Editing a minibinder against an HTH HARE-type domain

The starting design is an 82-residue helical minibinder that meets an HTH HARE-type domain-containing protein from Planctomycetota mainly through its second and fourth helices.

Target: MKTTKKNTKKQTSKKQTAKKPQAAKNVPAEPAKKMSGLDAAAKVLAEAGEPMNAKAIVETALAKGYWATGGKTPQGTLHAAMSREIVAKQDKSRFRKAARGMFELNR

Starting design: SNYYSPREIERVIREIFDKYGGSERAAGDVYMDLFRRLEAAFASRRQRRILKRTLRRVGRERGPEARRLAAILVEMIDDFPQ

Predicted starting complex, target first:
Amino acid sequence: MKTTKKNTKKQTSKKQTAKKPQAAKNVPAEPAKKMSGLDAAAKVLAEAGEPMNAKAIVETALAKGYWATGGKTPQGTLHAAMSREIVAKQDKSRFRKAARGMFELNR
Amino acid sequence: SNYYSPREIERVIREIFDKYGGSERAAGDVYMDLFRRLEAAFASRRQRRILKRTLRRVGRERGPEARRLAAILVEMIDDFPQ
Repeated sequence: MKTTKKNTKKQTSKKQTAKKPQAAKNVPAEPAKKMSGLDAAAKVLAEAGEPMNAKAIVETALAKGYWATGGKTPQGTLHAAMSREIVAKQDKSRFRKAARGMFELNR
Repeated sequence: SNYYSPREIERVIREIFDKYGGSERAAGDVYMDLFRRLEAAFASRRQRRILKRTLRRVGRERGPEARRLAAILVEMIDDFPQ
């Protein structure tokens, strides 16, 4: 009998998003599949509800298991990726700069 | 890893500008590629100064579009997290 995952899942996204299943309970999949660095940053910022610098975003995303990276300077990687989206998409970007080095969701 | 010589920094910058051109919309891709290829330089204040001076010089050499790209990249480097 089960779990989780179902998860696994299927329901992922509704569960929203970032979520759901596979093997039953052997070496089960994570509750949610790892997401891209930008998706993880958006989730961290949404949960925080306030501007954050790239280092804080990375630390939170890694601690919560939203993002996995092998890079030596993941805060630089994420800074570059968010900056790229802001320049490329402007008002359609998920992100905007609240201040120097500080990012927030673009509402 | 070792710091990069000014010549190496210039070579990488010229290669990247050749690859993407001077489009403002490419600035994010250019910055990502620059960061990936010269990652260690971004952690050094001295190396960031060399990066910025070289970007400005190469941008001026290549025309107004490249100059605008270089200015955007300089701002992004100034914003780089500690």

The binder's second helix lies along the target from Thr73 to Arg84, while its fourth helix and tail reach His79, Lys97 and Arg100. All structures and binding outcomes here come from computation, not experiment. Each round edits the incumbent, the best design so far. Edited positions always belong to the binder, and the residues they touch to the target.

Round 1 tries Asp29Glu/Tyr31Phe in helix 2. Asp29 forms a salt bridge with Arg84, and Tyr31 hydrogen-bonds to His79 while resting against it and Ala80. The variant is far less likely to bind, by the model, and cannot be placed reliably. Losing the tyrosine hydroxyl may matter, though the longer acid could share the blame.

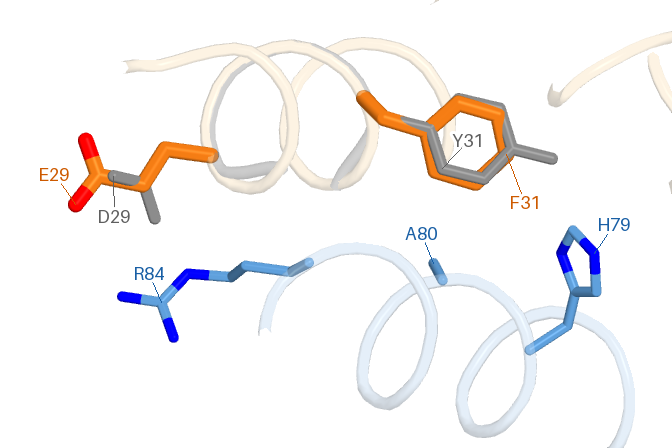
Tyr31Phe/Asp29Glu overlaid on the earlier pose near target His79, Ala80 and Arg84, with old side chains gray, new ones orange and target residues blue. In every panel, a dashed line is a polar contact in that particular model; the text goes by what most predictions agree on, which may be fewer bonds.

Round 2 makes Arg36Leu/Ala43Lys/Asp78Glu. Only Asp78, in helix 4, has a steady contact, a backbone hydrogen bond to Arg100. The calculation favors the set, which becomes the incumbent. Leu36 and Glu78 hold no lasting contact, but Lys43 and the unchanged Glu39 now lean on Thr73. Fuller coverage of that target loop plausibly helps, although no edit is isolated.

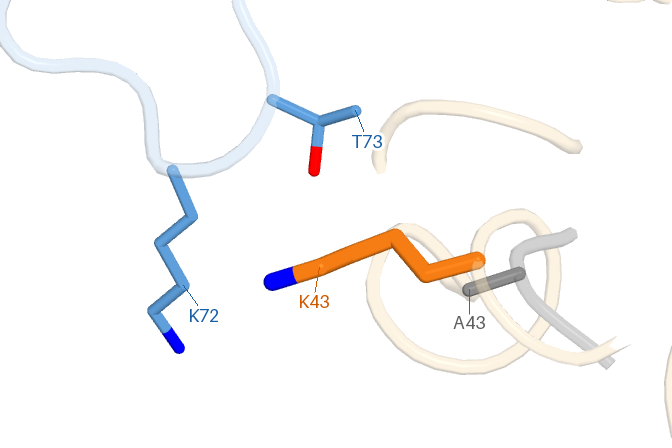
Ala43Lys beside target Lys72 and Thr73.

Round 3 tests Leu36Tyr/Glu39Thr. Leu36 makes no contact, whereas Glu39 hydrogen-bonds to Thr73, backbone included. The result is a poorer predicted binder, in a different pose. Neither new residue engages the target, and threonine is probably too short to replace glutamate.

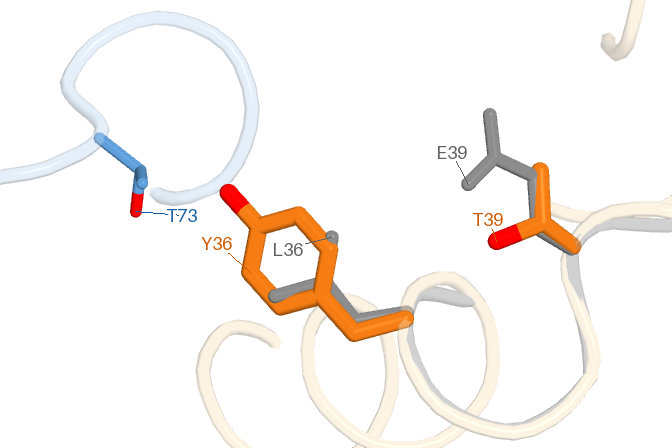
Glu39Thr/Leu36Tyr near target Thr73, with the old binder overlaid on the new pose.

Round 4 brings Tyr4Pro/Ile72Met, in the opening loop and helix 4, where neither residue steadily touches the target. The pair is predicted to be advantageous and is kept. Met72 reaches Val87, perhaps because its long, flexible side chain can find a hydrophobic partner that isoleucine misses. Pro4 makes no contact but could contribute indirectly.

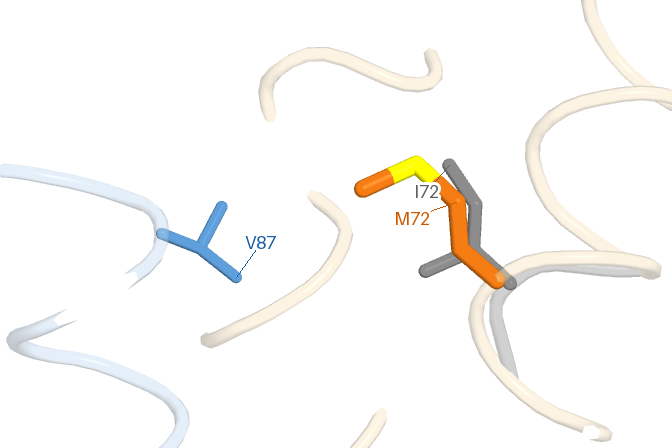
Ile72Met with target Val87.

Round 5 combines Phe35Tyr/Lys43Arg/Glu78Lys. Phe35 covers Thr73, Gly76 and Thr77, Lys43 touches Thr73, and Glu78 by now forms a salt bridge with Arg100. The calculation strongly disfavors the variant. Tyr35 gains a hydrogen bond to Thr73, but Arg43 leaves that residue and Glu39 fits it less closely. Lys78 sets a positive charge against Arg100, a likely further cost.

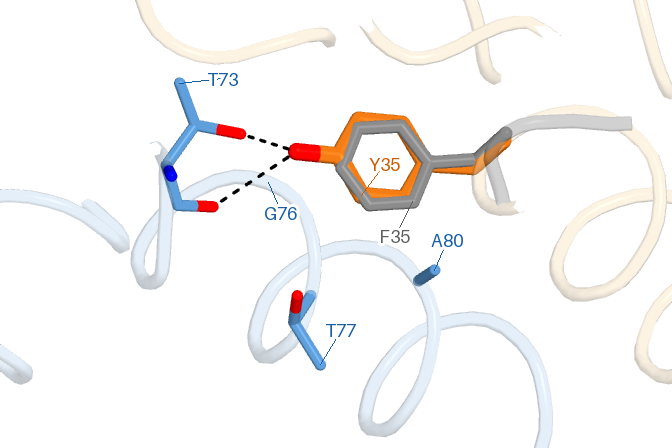
Phe35Tyr with target Thr73, Gly76, Thr77 and Ala80.

Round 6 introduces Gly28Leu/Met32Tyr/Asp79Ser. Gly28 grazes Arg84 and Val87, and Met32 lies across Ala80, Ala81 and Arg84. Asp79 hydrogen-bonds to His79 and Gly101 and pairs with Lys97. This is expected to be a much weaker binder, and no dependable pose emerges. Added bulk may crowd the target helix, while serine cannot supply the aspartate's charge.

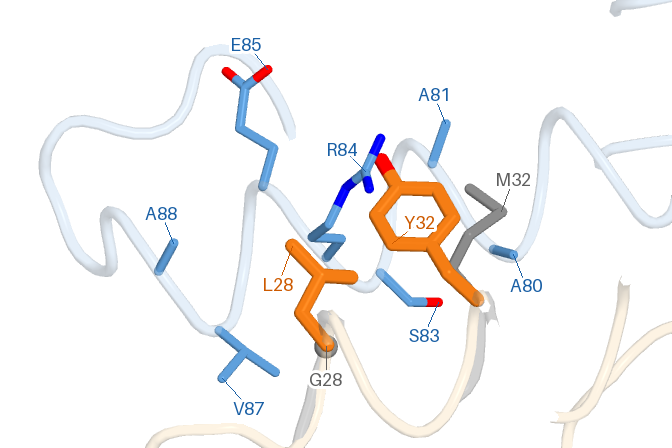
Met32Tyr/Gly28Leu overlaid on the earlier pose near target Ala80, Ala81, Arg84 and Val87.

Round 7 makes Ile16Thr/Leu51Met/Thr54Ile in helices 1 and 3, all without steady target contact. The design is more likely to bind, by the model, and takes over as incumbent. The new residues also stay clear of the target. Asp79 settles against Gly101 but loses hydrogen bonds to it and His79, and Asp29 loses its salt bridge. These contacts do not explain the gain.

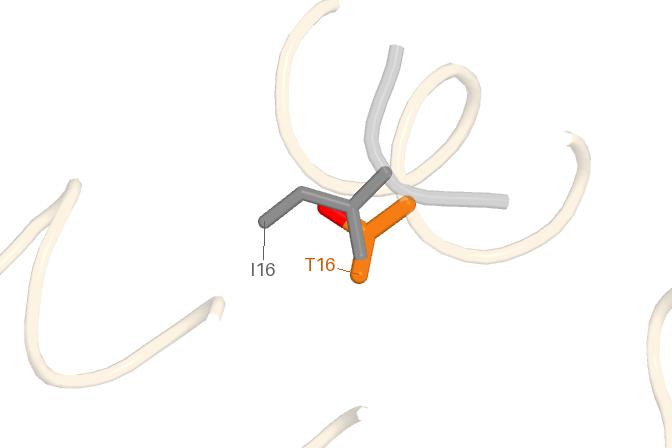
Ile16Thr, with no target residue close enough to draw.

Round 8 pairs Phe35Tyr/Lys43Ile, at two helix 2 residues that touch Thr73. The calculation disfavors it. Ile43 keeps that contact and Tyr35 adds hydrogen bonds to Thr73 and Thr77, yet Glu39 loses its close fit and its bond to the Thr73 backbone. The hydroxyl may compete with Glu39, which also loosened in round 5. Extra hydrogen bonds need not improve a design.

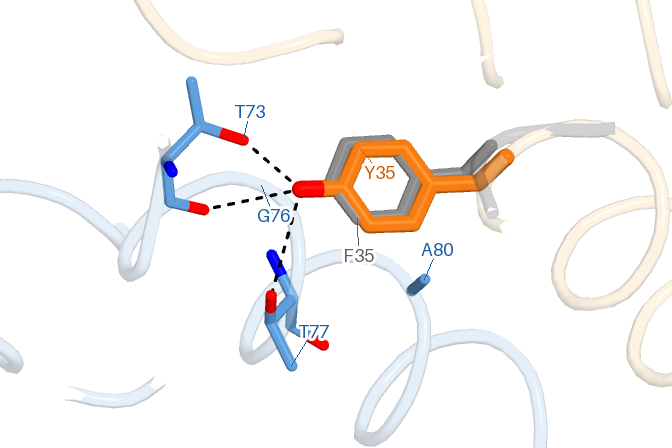
Phe35Tyr among target Thr73, Gly76, Thr77 and Ala80.

Round 9 tries Lys43Tyr/Pro81Tyr. Lys43 meets Thr73, and Pro81, in the tail, nestles among Ala54, Gln75 and His79. The edits are predicted to be severely damaging. Tyr43 still reaches Thr73, but Tyr81 finds no stable partner, and Met32, Phe35 and Glu39 all shed contacts. The niche seems to suit a compact ring better than a large aromatic.

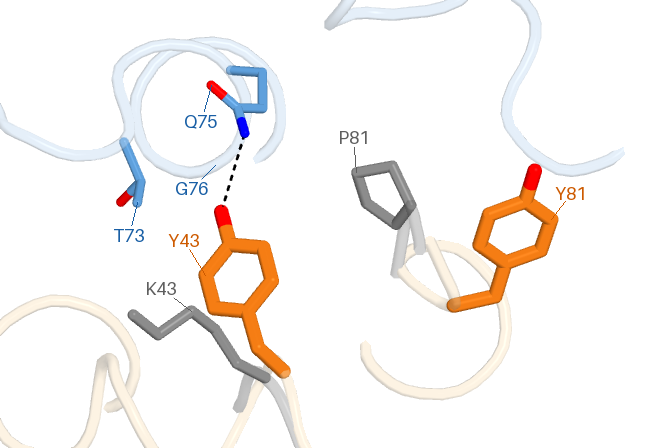
Pro81Tyr/Lys43Tyr near target Thr73, Gln75 and Gly76, with the old binder overlaid on the new pose.

Round 10 applies Gly28Lys/Tyr31Ile/Glu39Pro. Gly28 sits just by Arg84 and Val87, Tyr31 holds His79 and Ala80, and Glu39 holds Thr73. A far poorer predicted binder results, with no trustworthy placement. Each edit is suspect: lysine brings bulk and like charge toward Arg84, isoleucine lacks the hydroxyl, and proline disrupts helices.

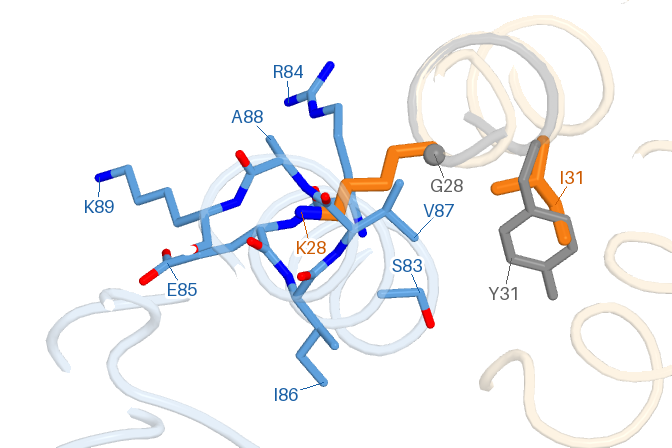
Gly28Lys/Tyr31Ile overlaid on the earlier pose near target Ser83, Arg84 and Val87.

Round 11 tests Asp29Pro/Lys43Ala/Glu78Asp. Asp29 and Glu78 now only brush Arg84 and Arg100 respectively, while Lys43 rests on Thr73. By the model, binding becomes much less likely. Asp78 regains its backbone hydrogen bond, but Ala43 and Phe35 lose Thr73, and Asp79 trades close packing for hydrogen bonds. Uncovering Thr73 may hurt, as may Pro29, which remains marginal at the interface and could strain helix 2.

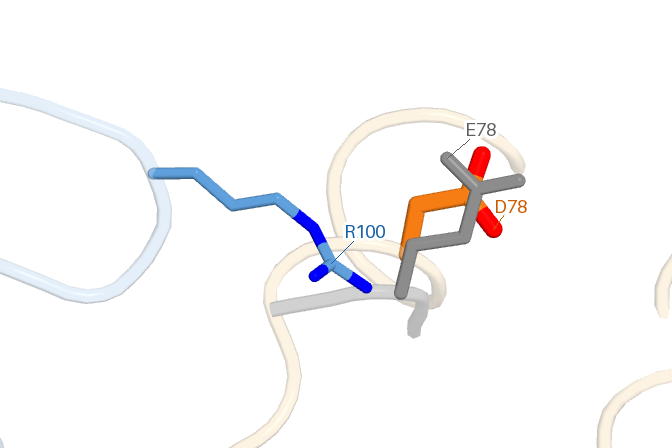
Glu78Asp beside target Arg100.

Round 12 makes Tyr3Leu/Leu36Asp/Met72Phe. Of these, only Met72 touches the target, lightly, at Val87. The set is heavily disfavored by the calculation. Phe72 sits against Val87 and the Asp29 salt bridge returns, so the contacts offer no explanation. Aspartate's poor helix propensity at position 36 is one possibility.

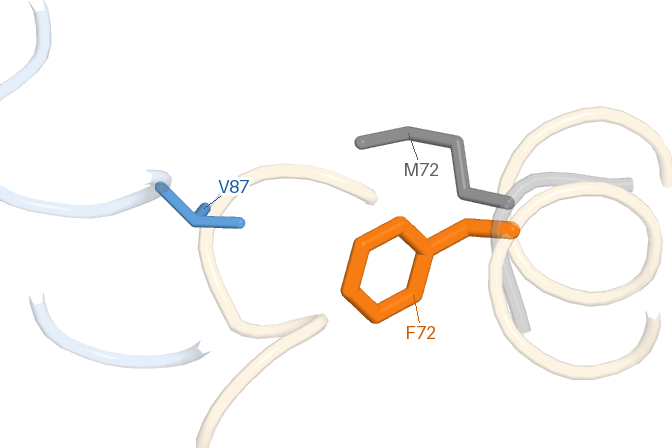
Met72Phe with target Val87.

Round 13 tries Tyr31Pro/Glu78Asp, replacing the partner of His79 and Ala80 and a residue that skims Arg100. The variant is expected to bind far more weakly, and its position is uncertain. Proline removes the ring and hydroxyl and probably distorts helix 2, making it the likelier culprit.

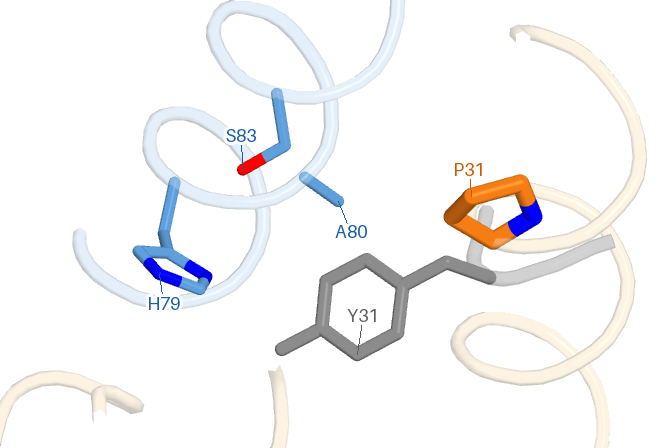
Tyr31Pro overlaid on the earlier pose near target His79, Ala80 and Ser83.

Round 14 combines Asp29Glu/Glu39Asn/Pro81Val. Asp29 is just within reach of Arg84, Glu39 bonds to Thr73, and Pro81 contacts Ala54, Gln75 and His79. The prediction is that the edits do substantial damage. Glu29 leans on Arg84, but Asn39 hardly reaches Thr73, Val81 leaves the niche, and Met32, Phe35 and Lys43 lose contacts. Loosening two anchors together probably unsettles the interface.

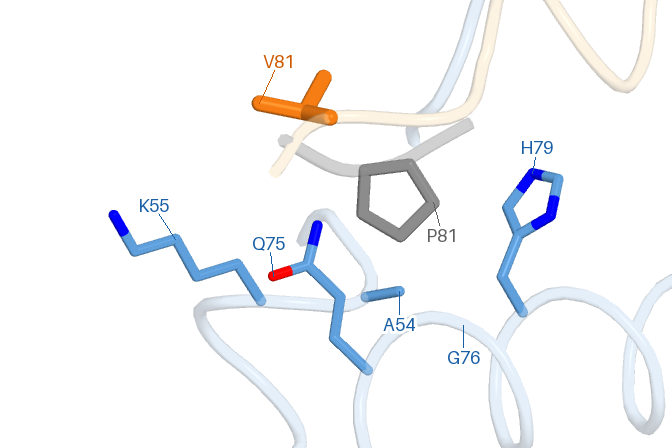
Pro81Val near target Ala54, Gln75 and His79.

Round 15 brings Met32Glu/Phe35His. Met32 covers Ala80, Ala81 and Arg84, and Phe35 covers Thr73, Gly76 and Thr77. This is a much poorer predicted binder, without a credible pose. Small target residues make this patch shallow and largely nonpolar, so polar replacements probably shed water with little in return.

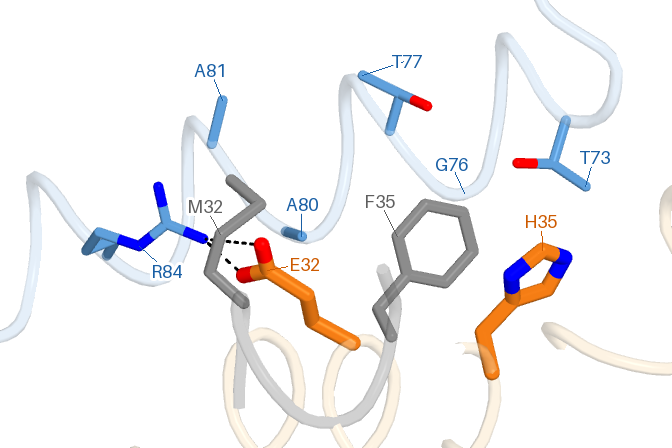
Met32Glu/Phe35His with target Thr73, Gly76, Thr77, Ala80, Ala81 and Arg84.

Round 16 tests Met32Leu/Glu39Tyr, at the residue spanning Ala80, Ala81 and Arg84 and the one bonded to Thr73. The calculation disfavors the pair by a wide margin. Leu32 shifts to Thr77, Tyr39 moves to Lys72, and Lys43 loses Thr73. Branched leucine may not copy methionine's fit, and tyrosine does not reproduce glutamate's hydrogen bonds.

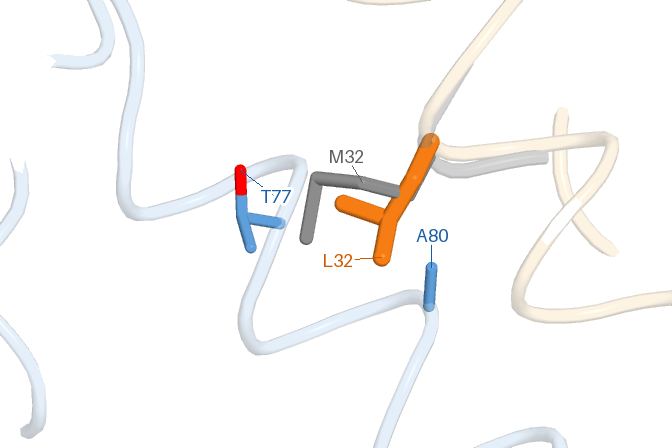
Met32Leu near target Thr77 and Ala80, with the old binder overlaid on the new pose.

The best design is the round 7 incumbent, carrying Tyr4Pro/Ile16Thr/Arg36Leu/Ala43Lys/Leu51Met/Thr54Ile/Ile72Met/Asp78Glu. It is expected to be a far stronger binder than the start, and its interface is modelled with confidence.

Final design: SNYPSPREIERVIRETFDKYGGSERAAGDVYMDLFLRLEAAFKSRRQRRIMKRILRRVGRERGPEARRLAAMLVEMIEDFPQ

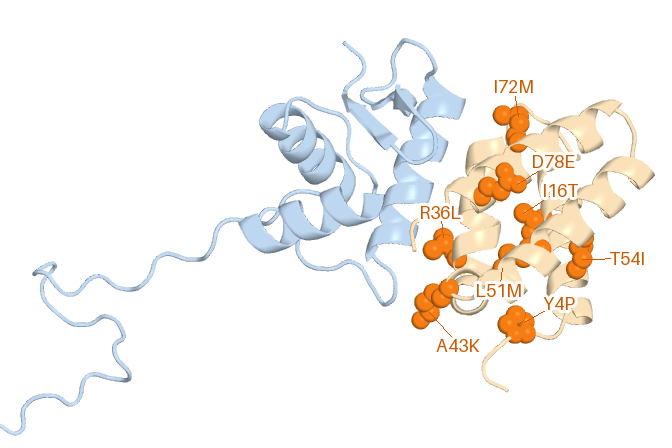
The final complex, with the target pale blue, the binder pale orange and side chains that differ from the start as orange spheres.

Against this target, the predictions favor a binder whose second helix offers Tyr31, with its ring and hydroxyl, to His79 and Ala80, and nonpolar Met32 and Phe35 to the shallow surface from Gly76 to Ala81. Target Thr73 appears to want a long hydrogen-bonding acid, Glu39, with Lys43 alongside. At the binder's far end, Asp79 supplies negative charge to Lys97 and Arg100, Phe80 covers Gly76, and compact Pro81 fits among Ala54, Gln75 and His79.

The predictions argue against proline in helix 2, bulk at position 28, polar groups at 32 and 35, shorter or aromatic side chains at 39, positive charge at 78 and replacing Pro81. Because every round combines edits, each of these preferences is an inference. The favored rounds all leave positions 31, 32, 35, 39 and 79 to 81 intact and change residues around or away from them.